Engineer: The target is a Streptomyces protein containing a tRNA nuclease CdiA C-terminal domain.

Target sequence: MDAPRGNEPLPELTPEERTAHWGHLDEVAHRSPEDFDQLQRDPDKNGGISEPSKDEARVGLDLREQGRLPDDIQRPSVADRGEFYSPSTGRYYDIKGVHSDWPPFNNVRDKSQPFRGAYDPANNTRWVSKLSEQIVGKNRTVILDVRNANQAAIDDIKSIVEKNGWEDNVIWYP

Starting minibinder: MDLKVEISSSGDAWVLDEDGNLLAIIPDIDLYSDDEEENKRLAIEYYLAHEEFFRKIYGDYFR

Analyst: All structures and binding outcomes here are computed, not measured.

Engineer: What does Y32Q/Y46E do to the binder?

Analyst: It is predicted to bind far worse. Loop residue Y32 and helix residue Y46 both lie against target F105 and F115, and Y46 also meets target W102 and P103. Q32 finds no steady partner and E46 reaches only target V108, so lost aromatic packing probably goes uncompensated. The starting design remains the parent, the one we build on.

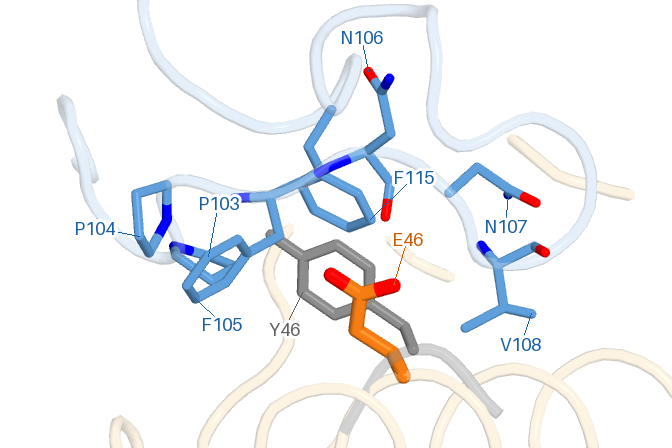
Y46E near target P103, F105, V108 and F115, with the old side chain gray, the new one orange and target residues blue. Throughout, dashed lines are the polar contacts of just the one model drawn; some don't hold up in repeat predictions, and the text doesn't count them.

Engineer: What about S9R/D28Q/L31Q/Y32I, all in loops?

Analyst: Predicted binding is essentially unchanged, so the parent stays. R9 gains salt bridges to target D44, E83 and D94 but sits near the like-charged R140. Q28 gives up a salt bridge to target R126, Q31 hydrogen-bonds to that arginine, and I32 keeps the tyrosine's partners. Gains and losses may cancel.

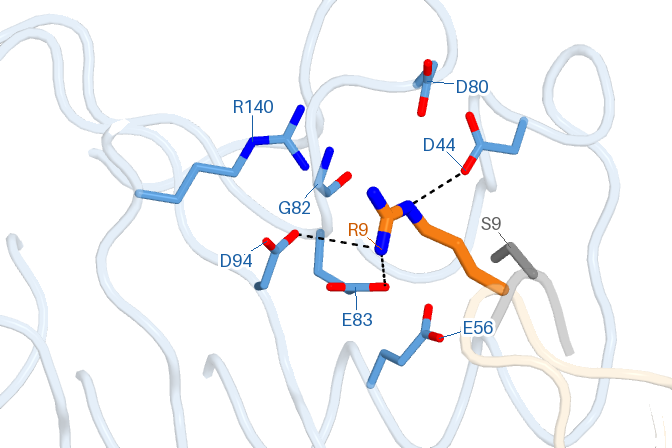
S9R among target D44, E83, D94 and R140.

Engineer: And S8D/W14Y/E18R/P27D?

Analyst: Much weaker binding is predicted, with no reliable pose to inspect. In the parent, strand residues S8 and W14 meet target P52, loop residue P27 nestles among target H99, W102 and F115, and E18 has no steady partner. A charge among those rings could be costly, though that is unproven.

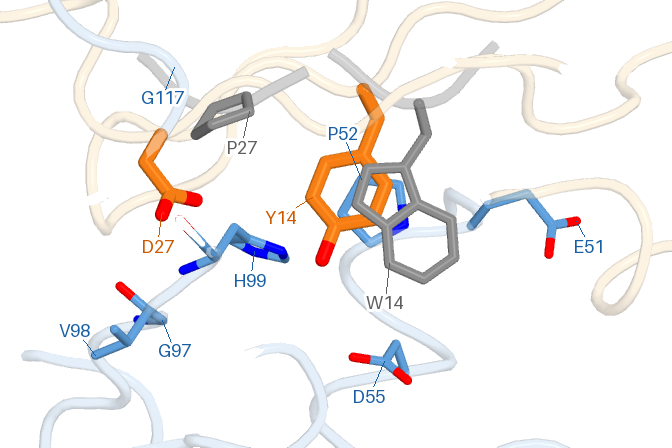
P27D and W14Y with target E51, P52, D55 and H99.

Engineer: How does Y58W/Y61N fare, at the helix's end?

Analyst: It is predicted to bind worse. Y61 rests against target T19 and W22, whereas N61 retains only T19. Position 58 just grazes the target with either ring, so losing the W22 contact is the likelier cause.

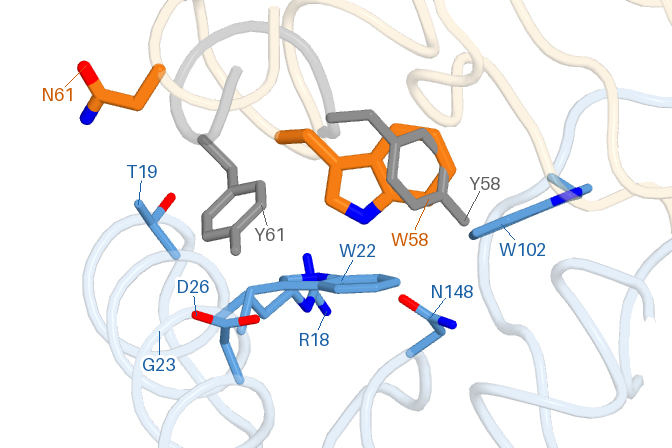
Y61N and Y58W near target T19, W22 and N148.

Engineer: The next round is L31D/Y32Q/Y46E/K56A.

Analyst: This one is predicted to bind better and becomes the parent. Where L31 simply leaned on target R126, D31 forms salt bridges with R126 and K130. The pose shifts, and Q32 and E46 now engage target R116, through a hydrogen bond and a salt bridge respectively. E46 also bonds to that arginine's backbone and touches target F115.

Y32Q/Y46E alone was strongly unfavorable, so context matters. Since position 56 has no steady contact before or after, L31D plausibly supports the pose that suits the polar pair, but it is not separated from K56A.

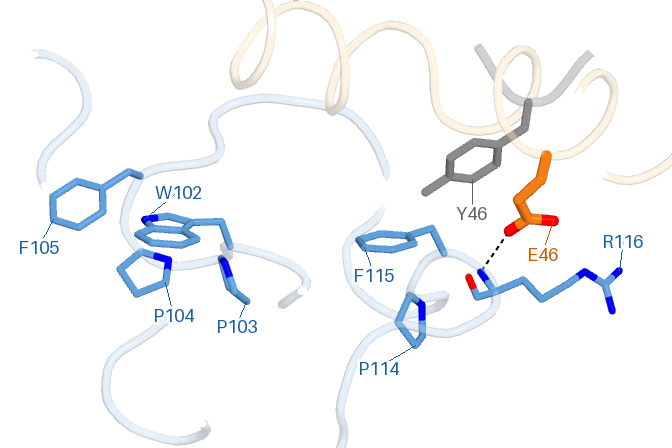
Y46E with target P103, F105, F115 and R116.

Engineer: What happens with P27G/H50N?

Analyst: Predicted binding is far weaker. Glycine lacks the proline ring that fitted against target H99, F115 and G117, and may loosen the loop. Helix position 50 moves from target F115 to P103, and in the shifted pose Q32 loses target R116.

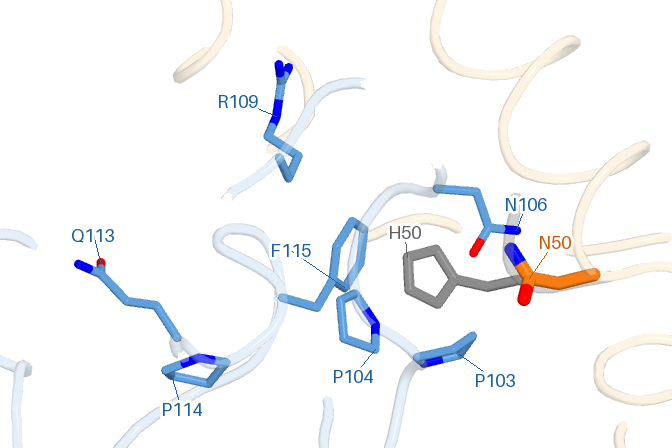
H50N near target P103 and F115.

Engineer: And D31L/Q32Y/E46A/D60P?

Analyst: It is predicted to bind more weakly. L31 cannot form salt bridges with target R126 and K130, and Y32 and A46 both leave target R116. They find other contacts, including target F115 and F105, but these apparently fail to replace the charge pairs. P60 only brushes target T19.

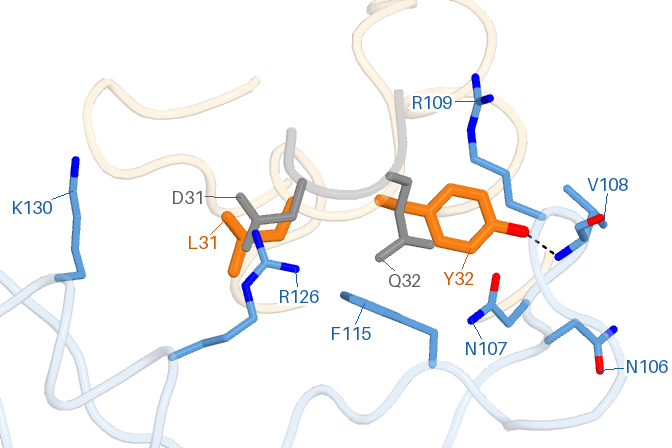
Q32Y and D31L with target V108, F115, R126 and K130.

Engineer: What comes of S8W/S9R/H50L/F54M?

Analyst: The variant is predicted to bind far worse, and its placement is uncertain. Tryptophan may crowd target P52, where the small S8 fitted, while H50 and F54 both lay against target F115. S9R appeared in an earlier neutral round, making it a less obvious suspect.

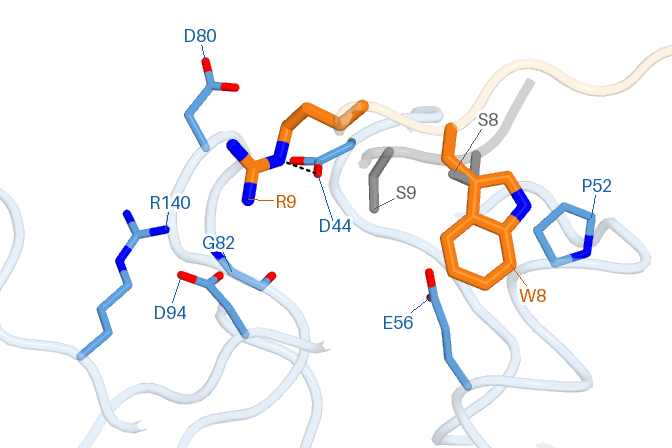
S9R and S8W near target D44, P52, D94 and R140.

Engineer: How about E46K/E52N in the helix?

Analyst: Much worse binding is predicted. K46 still touches target F115 but loses the salt bridge and hydrogen bond to R116, and the pose shifts. E52 only skimmed target V108, so reversing the charge beside an arginine seems the main problem.

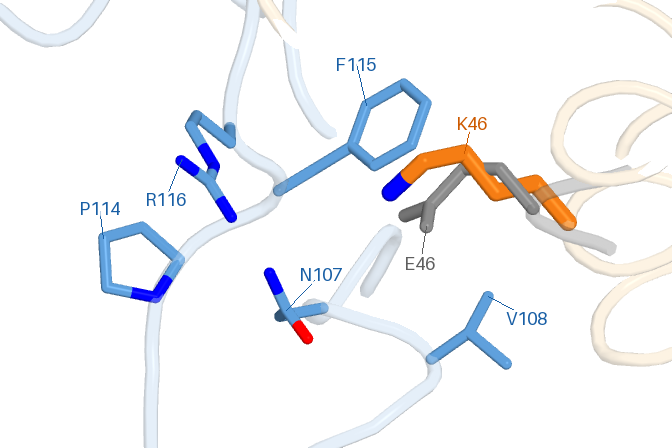
E46K with target V108, F115 and R116.

Engineer: And D28E/D31E/Y58P/F62R?

Analyst: It is predicted to bind far more weakly. E31 keeps both salt bridges, but E28 loses the one to target K130, so length may matter as well as charge. P58 could distort the helix, while position 62 has no steady contact either way. Hydrogen bonds to target R116 also disappear as the pose moves.

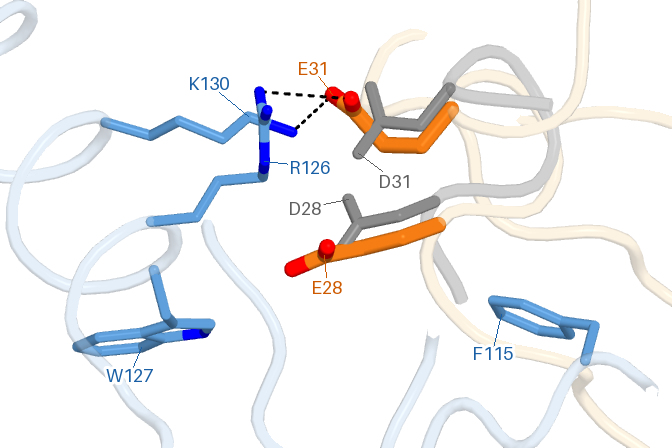
D31E and D28E near target R126, W127 and K130.

Engineer: What does E6H/F54N give?

Analyst: Far weaker predicted binding, without a dependable pose. In the parent, strand residue E6 meets target S50 and P52 and hydrogen-bonds to the E51 backbone, while F54 sits against target F115. Disturbing either patch could be responsible.

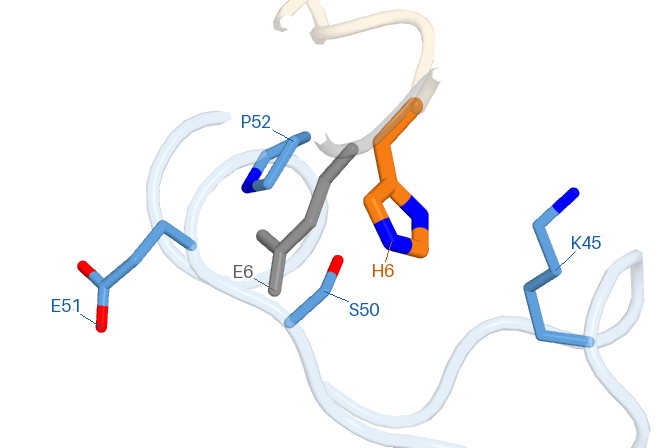
E6H beside target S50, E51 and P52.

Engineer: Next is A49L/I57Q.

Analyst: That is predicted to bind much worse. I57 covers part of target W102 from the helix, whereas polar Q57 has no steady partner. The larger L49 reaches target N106, and the binder shifts, losing contacts with target D44 and K45. Either lost hydrophobic contact or added bulk might drive this.

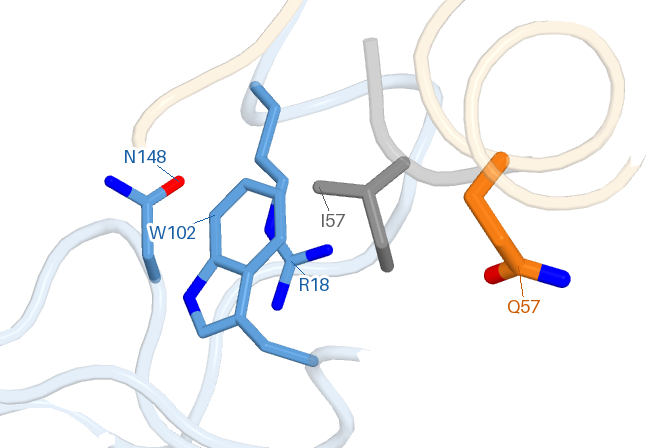
I57Q with target R18, W102 and N148.

Engineer: What about D30E/D60P?

Analyst: It is predicted to bind more tightly and is carried forward as the parent. D60 had no steady partner, but P60, near the helix's end, rests on target T19. A56 also gains target F105, while loop position 30 loses a glancing contact with target K130. Proline's nonpolar ring may help, though it is never tested alone and also appeared in an unfavorable combination.

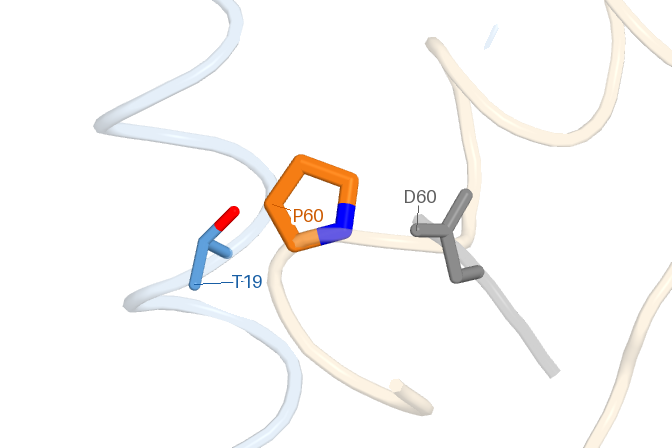
D60P beside target T19, with the old binder laid onto the new pose.

Engineer: How does F53Y/Y61R compare?

Analyst: Binding is predicted to be far weaker. Y53 gains a hydrogen bond to the backbone of target W102 but leaves F115. Y61 spanned target T19, W22 and G23 and hydrogen-bonded to D26, of which R61 keeps only W22. Both original rings seem well matched to their sites, but their effects cannot be separated.

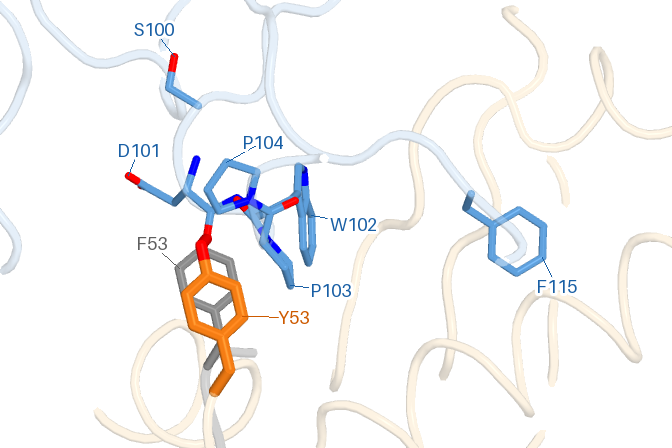
F53Y among target D101, W102, P103 and F115.

Engineer: And P27V/Y58Q?

Analyst: It is predicted to bind much more weakly. V27 keeps target H99 and G117 but loses F115, and Q58 gives up the tyrosine's contact with target W22. As in the round containing P27G, the pose shifts and Q32 leaves target R116, suggesting that proline helps position this loop.

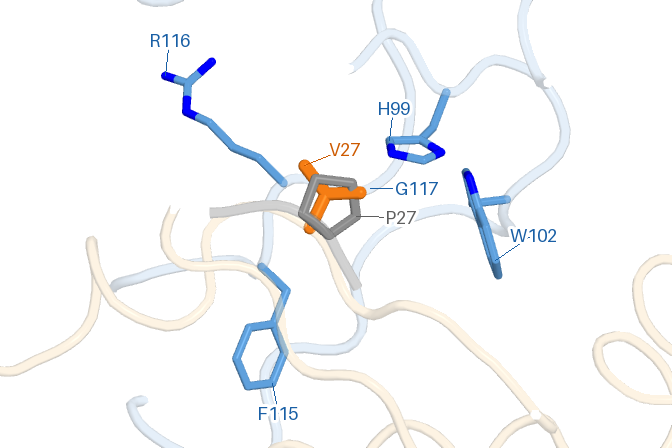
P27V near target H99, F115, R116 and G117.

Engineer: What follows from E6Y/I25F/F54L/A56V?

Analyst: Far worse predicted binding, with no trustworthy pose to explain it. The parent's E6, I25, F54 and A56 touch target P52, H99, F115 and F105 respectively, so these substitutions alter several patches at once.

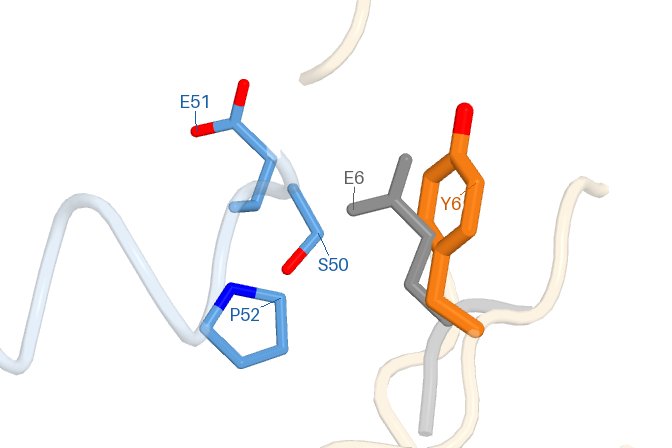
E6Y near target S50, E51 and P52, with the variant laid onto the parent's pose.

Engineer: And E46Y/F62E?

Analyst: This is predicted to bind far worse. Y46 recovers its original contacts with target W102, P103 and F105, but positions 46 and 32 both let go of target R116. E62 also loses the phenylalanine's contact with target W22. The tyrosine that suited the starting design may conflict with the newer polar network.

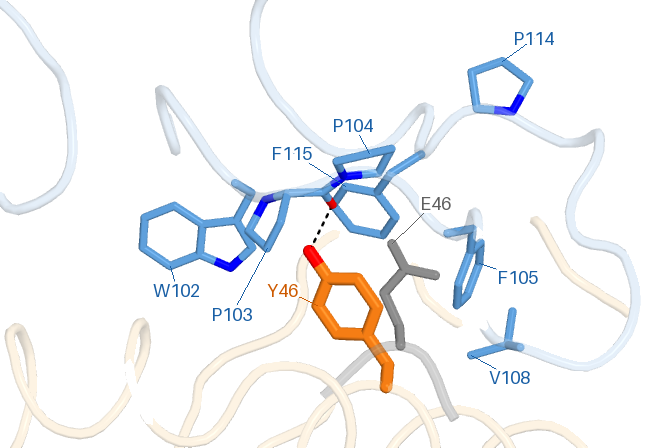
E46Y with target W102, P103, F105 and F115.

Engineer: Which design comes out best overall?

Analyst: The one carrying D30E/L31D/Y32Q/Y46E/K56A/D60P. It is predicted to bind far better than the start, with a confidently modelled interface.

Final sequence: MDLKVEISSSGDAWVLDEDGNLLAIIPDIEDQSDDEEENKRLAIEEYLAHEEFFRAIYGPYFR

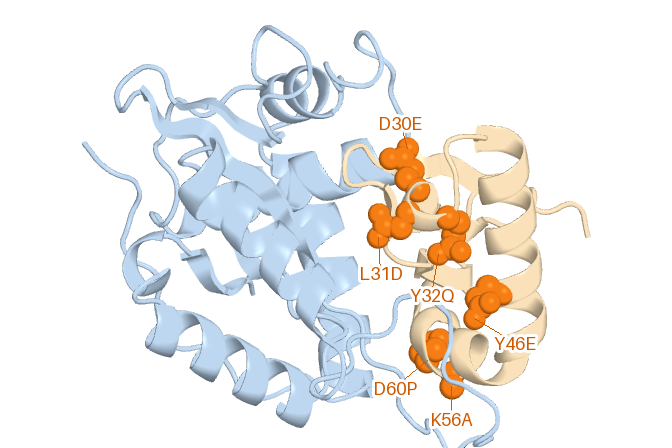
The final complex, with the target pale blue, the binder pale orange and side chains that differ from the start as orange spheres.

Engineer: So what does this target want from a binder?

Analyst: The predictions favor aspartates at binder positions 28 and 31, facing the target's basic R126/K130 patch, together with Q32 and E46 at target R116. Around the target's H99, W102 and F115 rings, they favor proline at 27, histidine at 50 and hydrophobic F53, F54 and I57. At the helix's end, P60 and aromatic Y58, Y61 and F62 cover target T19 and W22, while E6, a small S8 and W14 meet the region around target P52.

They disfavor a positive charge at 46, replacing P27, putting polar side chains at the hydrophobic contacts, and installing or removing only part of the polar network. Every round combines substitutions, so these single-position preferences remain inferences.